Scientist: The target is a eukaryotic peptidyl-tRNA hydrolase: MTDSTEASAVGDYLLQYIVVRKDLMKDKKVWNQGAIIAQACHASTAAIFETINDADTAKYLSDIDNMTKCILKADDEATLQQLSQELTTAKIAHKLWIEQPENIPTALATAPAYKSRVGAFFKNLKLLR

The starting design is a 72-residue minibinder: QEDEEEEREERMAELEAELQELQQEFAALEARYEAAAADEGVDDEELQQYRSRMRHLLREMDVVQDMLAAAR

The predicted pose of the binder on its target:
């Protein structure tokens, strides 16, 4: 009996949270759509590679057709840096991508992890749609 | 305190609207899946692509639902 109207539609699952900077998207001459997507790809690939020997990453990659990613946006650089700091303190593996030559953080990606473990860190962000 | 309550209410309204949009997308995809499943010419691989897309939407809704719970 589901007296609660919020019965879960899905259980726990492995995913990557990926965050791009909303403020960069305003400068399309430098940060066009392809450039922003490349930043997310950099962060995602690095987060996976740096944890390639972890059990969660191995399990995530064992189901190549279902590599779930949740793409979010953050308002600015400071938001990404604070998020990275919080994840580091909580020992949550992730990559804060620093783009060269500008030497600025542009995107963040968690390593593959269960939503139940890492989701709370992203509760104040928004989906990129 | 009043400013914080207004911001929370705005965030909740945005998340509720986003959830409703995702629900509408899911319903439309489900209808297309049902039509494809009834079509003799559609193979299992194509049906699996529908299921994969539906699963992705469910997981996005799951994330938005968590954001709503946190905002409350």
């Amino acid at each position: 009996m589901t007296d609660s109207t919020e019965a879960s539609a899905v259980g726990d699952y492995l995913l990557q949270y990926i965050v791009v900077r909303k403020d960069l998207m305003k400068d399309k001459k430098v940060w066009n759509q392809g450039a922003i997507i490349a930043q997310a790809c950099h962060a995602s690939t690095a987060a996976i590679f740096e944890t390639i020997n972890d059990a969660d990453t191995a399990k995530y990659l064992s189901d190549i057709d279902n590599m779930t990613k949740c793409i979010l946006k953050a308002d600015d650089e400071a938001t990404l840096q604070q998020l990275s700091q919080e994840l580091t303190t909580a020992k949550i593996a992730h990559k804060l991508w620093i783009e060269q030559p500008e030497n600025i953080p542009t995107a963040l990606a968690t390593a593959p992890a269960y939503k139940s473990r890492v989701g709370a860190f992203f509760k104040n962000l928004k989906l990129l749609r | 305190q009043e400013d914080e309550e207004e911001e929370r209410e705005e965030r909740m309204a945005e998340l509720e609207a986003e959830l409703q949009e995702l629900q509408q997308e899911f319903a439309a995809l489900e209808a297309r899946y049902e039509a494809a499943a009834a079509d003799e010419g559609v193979d299992d691989e194509e049906l699996q692509q529908y299921r994969s897309r539906m699963r992705h939407l469910l997981r996005e809704m799951d994330v938005v639902q968590d954001m709503l719970a946190a905002a409350r």

How does it sit?

Colleague: It presents two helices. On the first, R11, E14, E18 and E25 meet the target's C-terminal loop, from K123 to R129. The second runs from R55 to A70 across the target's Y13, N66, T68, C70 and K115 and also reaches that loop, mixing salt bridges with nonpolar packing. Every structure and outcome here reflects how a prediction model sees the interface, and none comes from a laboratory measurement.

Scientist: The first step is D62N/V64L, both on helix 2. What do the old residues touch, and what happens?

Colleague: D62 hydrogen-bonds to the target's Y13 and forms a salt bridge with its K115, while V64 rests on its L127. The variant is predicted to bind far more weakly and cannot be placed reliably. Asparagine keeps aspartate's shape without the charge, so the lost bridge is one suspect, though the larger leucine could also matter.

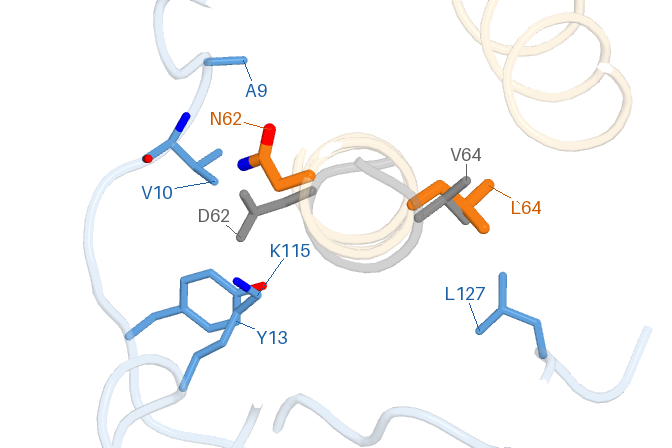
D62N/V64L is overlaid on the incumbent's pose near the target's Y13, K115 and L127, with old side chains gray, new ones orange and target residues blue. Only one of the repeated predictions is pictured each time, with dashes for its possible hydrogen bonds; the text counts only contacts that most of the models share.

Scientist: The starting design remains the incumbent, our best so far. What about D62N/M67K, where M67 lies against the target's K123?

Colleague: Predicted binding is much weaker, with no dependable pose. Besides neutralizing position 62, this puts a positive charge beside a target lysine, which may repel it.

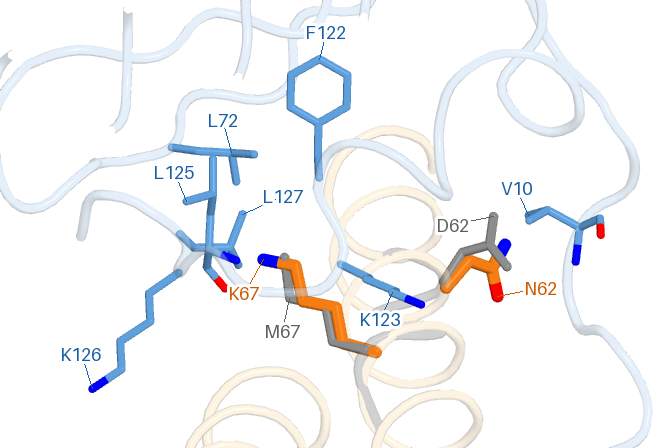
D62N/M67K is overlaid on the incumbent's pose, with the target's V10, F122, K123 and L127.

Scientist: E18K/D62M changes both helices. E18 leans on the target's L127 and R129, and D62 holds its Y13 and K115.

Colleague: That pair is predicted to bind much more weakly, and its placement is uncertain. Lysine would face the target's arginine, and methionine cannot form a salt bridge. Either could be responsible.

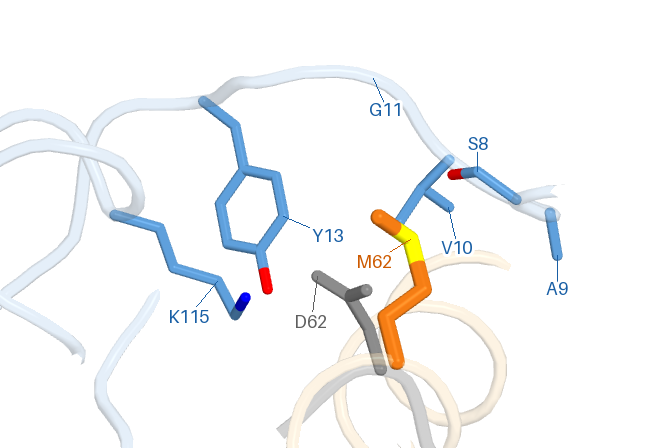
D62M is overlaid on the incumbent's pose beside the target's V10, Y13 and K115.

Scientist: And R11F/D62H? What does R11 do on helix 1?

Colleague: It hydrogen-bonds to the backbone of the target's K123 and L125 and packs against N124. With both mutations, predicted binding is far weaker and no clear pose emerges. Phenylalanine has no side-chain donors for that backbone, and histidine lacks the negative charge that probably suits the target's K115.

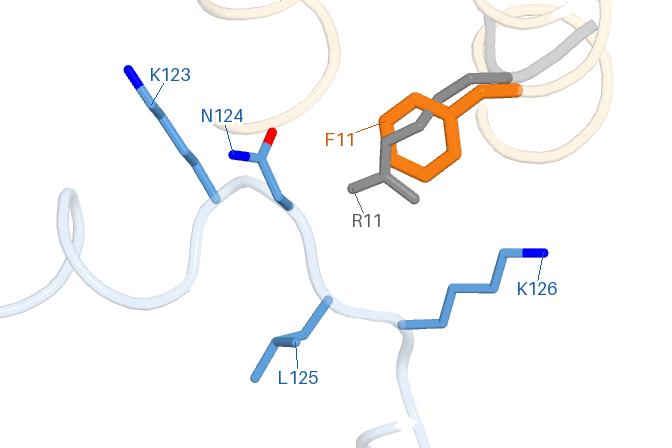
R11F is overlaid on the incumbent's pose by the target's K123, N124, L125 and K126.

Scientist: R11K/A70P changes that same arginine along with A70, which touches the target's K123 near the end of helix 2.

Colleague: It is predicted to bind more weakly, without a trustworthy pose. Lysine keeps the charge but may not bridge two backbone groups as arginine's broad tip can. Proline may also distort the helix.

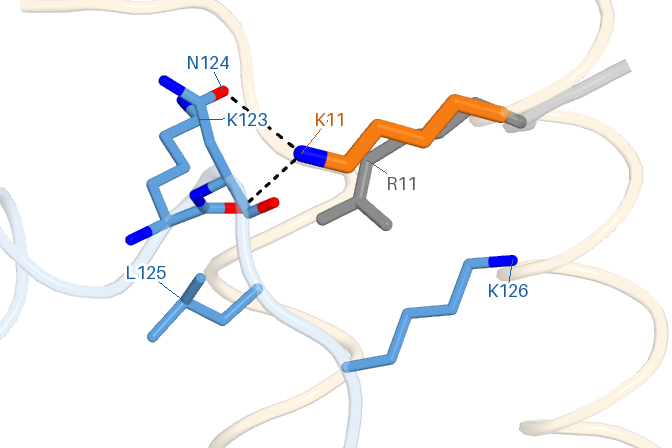
R11K appears with the target's K123, N124, L125 and K126.

Scientist: How does E14R/A70E fare? E14 pairs with the target's K126, and A70 sits against its K123.

Colleague: Predicted binding is weaker, and the binder's position is unresolved. Arginine presumably turns an attraction into a repulsion. Glutamate might seem a natural partner for the target's K123, but any benefit fails to rescue the pair.

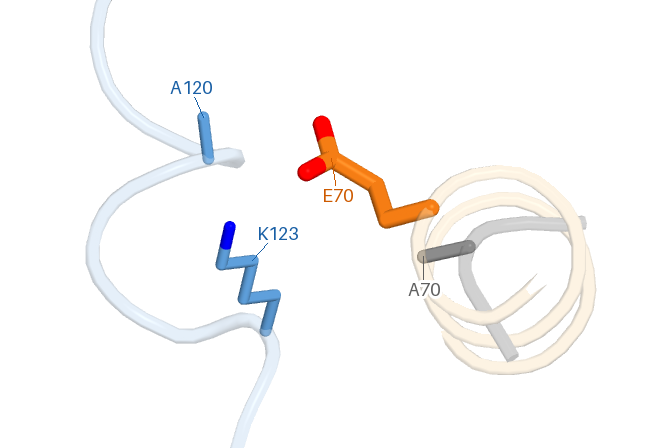
A70E appears beside the target's A120 and K123.

Scientist: Take L58W/R59K/D62N, all on helix 2. L58 has no lasting target contact. R59 packs on the target's Y13 and T68 and hydrogen-bonds to T68, while D62 engages its Y13 and K115.

Colleague: This variant is predicted to bind far more weakly, with no reliable pose to inspect. Two neighbors of the target's Y13 change together, which may undo that patch. Every D62 replacement so far accompanies a large loss, although none comes alone.

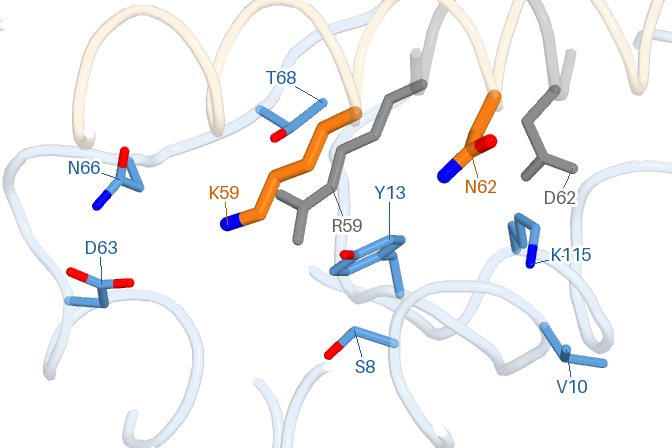
R59K and D62N are shown with the target's Y13, N66, T68 and K115.

Scientist: What about R55Y/V63A? On helix 2, R55 hydrogen-bonds to the target's N66, and V63 nestles against its C70 and K115.

Colleague: Much weaker binding is predicted, and the docking is uncertain. Alanine may leave a gap where valine sits, while tyrosine's rigid ring may not reproduce arginine's polar contact.

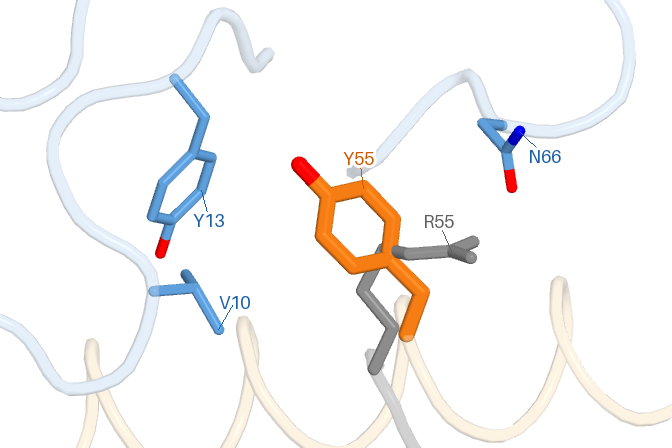
R55Y is shown near the target's V10, Y13 and N66.

Scientist: E18I/F26Y is on helix 1. E18 lies against the target's L127 and R129, and F26 has no regular partner on the target.

Colleague: The pair is predicted to bind more tightly and becomes the incumbent. I18 keeps both packing partners, while Y26 makes no consistent contact. Isoleucine plausibly suits the target's leucine and the aliphatic stem of its arginine, though the mutations are not separated. Elsewhere, the binder's M67 gains contact with the target's L127 as V64 loses it, and the binder's E14 loses its bridge to K126.

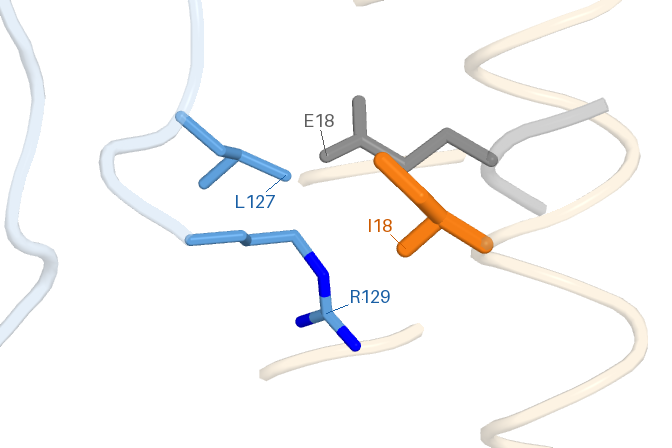
E18I is shown with the target's L127 and R129.

Scientist: On that background comes E21A/R55F/Q65K. What do those positions contact?

Colleague: In the incumbent, E21 on helix 1 forms a salt bridge with the target's R129. R55 hydrogen-bonds to its N66, and Q65 on helix 2 has no stable contact. Predicted binding becomes far weaker, and the pose is indeterminate. Removing polar anchors from both helices is a likely explanation.

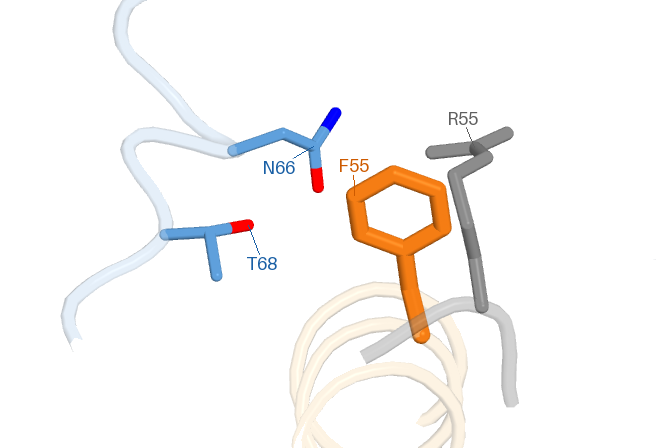
R55F is drawn near the target's N66 and T68.

Scientist: And E21I/V63A, with E21 bridging to the target's R129 and V63 resting on its K115?

Colleague: It is predicted to bind much more weakly, with no credible placement. Isoleucine cannot pair with a charge, and alanine offers less packing surface. Both positions also feature in earlier losses, so the blame stays shared.

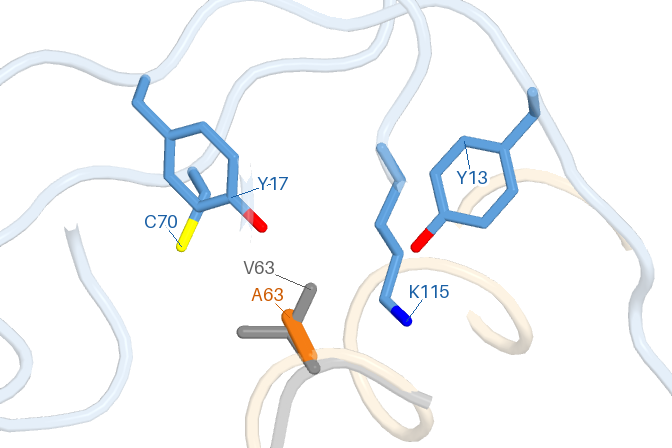
V63A is drawn among the target's Y13, Y17, C70 and K115.

Scientist: Consider R11W/I18W. R11 bonds to the backbone of the target's K123 and L125, and I18 covers its L127 and R129.

Colleague: Predicted binding is much weaker, leaving the pose in doubt. Two tryptophans may crowd the loop, and the one at 11 probably cannot reproduce arginine's hydrogen bonds, a limitation phenylalanine and lysine may share.

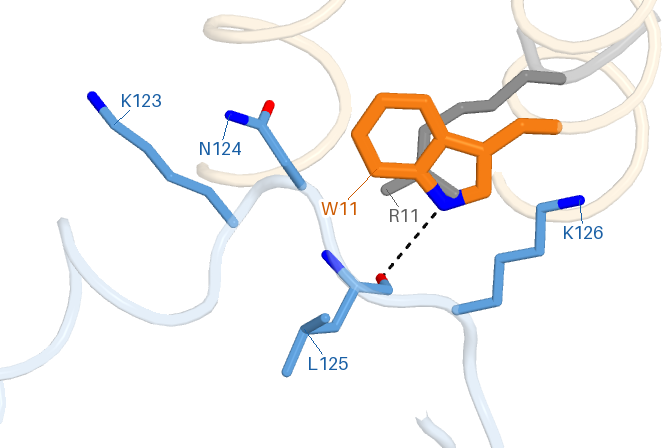
R11W is drawn beside the target's loop from K123 to K126.

Scientist: In E30K/E60M, neither E30 on helix 1 nor E60 on helix 2 holds a steady target contact in the incumbent. What follows?

Colleague: Stronger binding is predicted, so both mutations carry forward. K30 forms a salt bridge with the target's E6, and M60 packs on its C70. Matching an acid with a base and a nonpolar strand residue with methionine could each help. The binder's Y26 and R55 also gain packing on the target's E6 and N66, respectively, while D62 and V63 lose their packing on its K115.

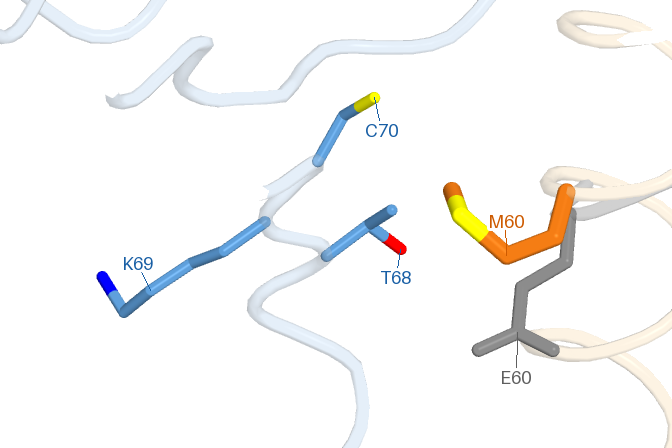
E60M is shown by the target's T68, K69 and C70.

Scientist: H56F/V63I changes helix 2. H56 only grazes the target's T68 and K69, and V63 now just brushes its Y13, Y17, C70 and K115.

Colleague: This is predicted to bind more tightly and takes over as incumbent. F56 settles on the target's T68, and I63 on its C70. Slightly larger nonpolar side chains probably close loose gaps. That fits the losses in both V63A variants, without establishing position 63 as the cause.

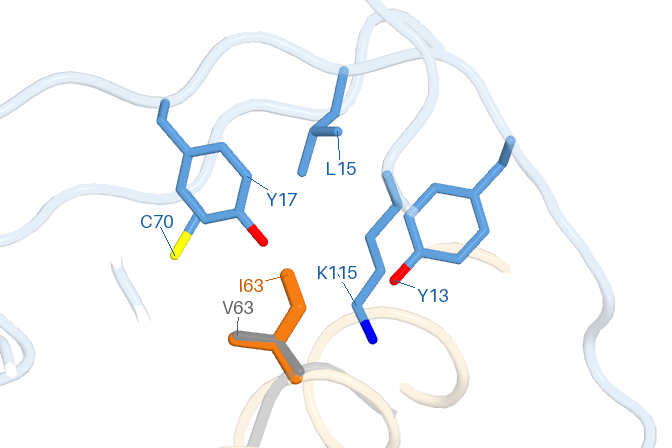
V63I is shown among the target's Y13, L15, Y17, C70 and K115.

Scientist: What about L22Y/L29V/R59H? L22 and L29 on helix 1 have no persistent target contacts. R59 packs on the target's Y13 and T68, with a backbone hydrogen bond to Y13 and another hydrogen bond to T68.

Colleague: Predicted binding is stronger, and all three mutations are kept. H59 preserves those contacts, so arginine appears dispensable there. Y22 only skims the target's R129, and V29 stays clear. The binder's R55 trades its hydrogen bond to the target's N66 for a salt bridge with D63, D62 gains packing on the target's Y13, and F56 loses its packing on T68. These contacts do not clearly explain the gain.

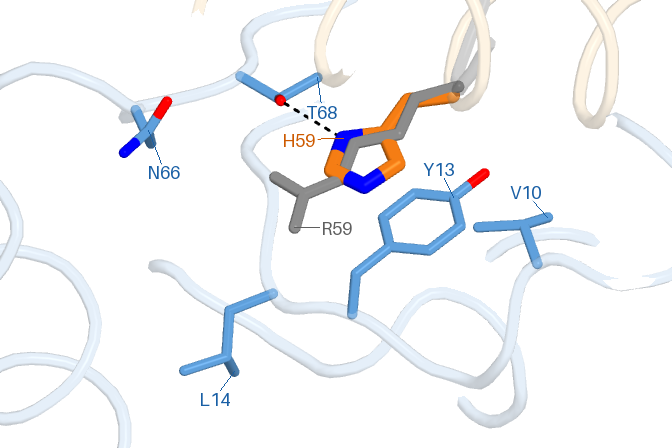
R59H is shown with the target's V10, Y13, N66 and T68.

Scientist: And E21R/A70R? E21 pairs with the target's R129, and A70 touches its K123.

Colleague: The variant is predicted to bind far more weakly and has no convincing pose. Each new arginine would face a positive target residue, so repulsion is a reasonable inference.

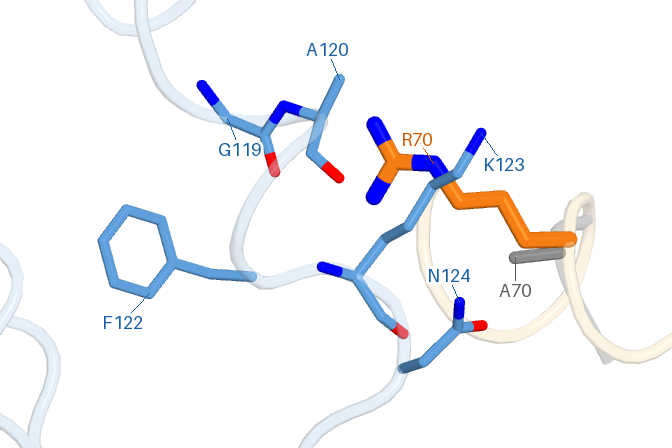
A70R is overlaid on the incumbent's pose near the target's A120, F122 and K123.

Scientist: Which design comes out best overall?

Colleague: The one carrying E18I/L22Y/F26Y/L29V/E30K/H56F/R59H/E60M/V63I. It has a confidently modelled interface and is predicted to bind far more tightly than the start.

Its sequence is: QEDEEEEREERMAELEAILQEYQQEYAAVKARYEAAAADEGVDDEELQQYRSRMRFLLHMMDIVQDMLAAAR

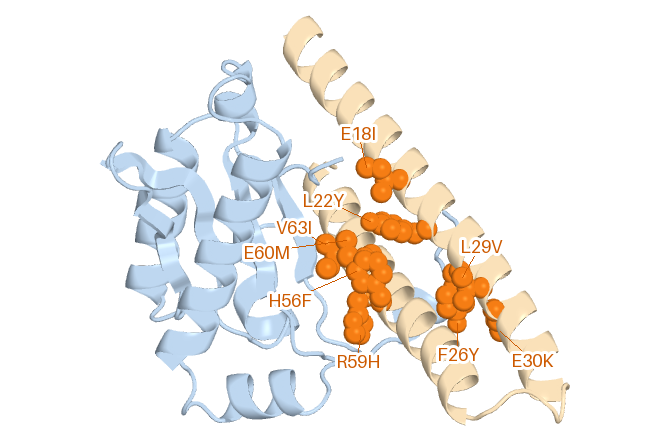
The final complex has the target in pale blue and the binder in pale orange, with side chains that differ from the start as orange spheres.

Scientist: So what does this target want from a binder?

Colleague: The predictions favor acids facing its basic residues: binder D62 and D66 at K115, and E21 at R129. They favor R11 for the backbone of the target's C-terminal loop, K30 and Y26 at its E6, and R55 at its D63, with S52 hydrogen-bonding to its N66. Position 59 suits a side chain such as histidine that both packs and hydrogen-bonds at the target's Y13 and T68.

They also favor medium-sized nonpolar residues, with binder I18 and M67 on the target's L127 and I63 on its C70, plus a small A70 against its K123.

They disfavor removing the binder's acids at 21 and 62, replacing R11, shrinking 63, putting aromatics at 55, and aiming positive charges at the target's basic loop. Since every step combines mutations, these are patterns across variants, and no single position's contribution is isolated.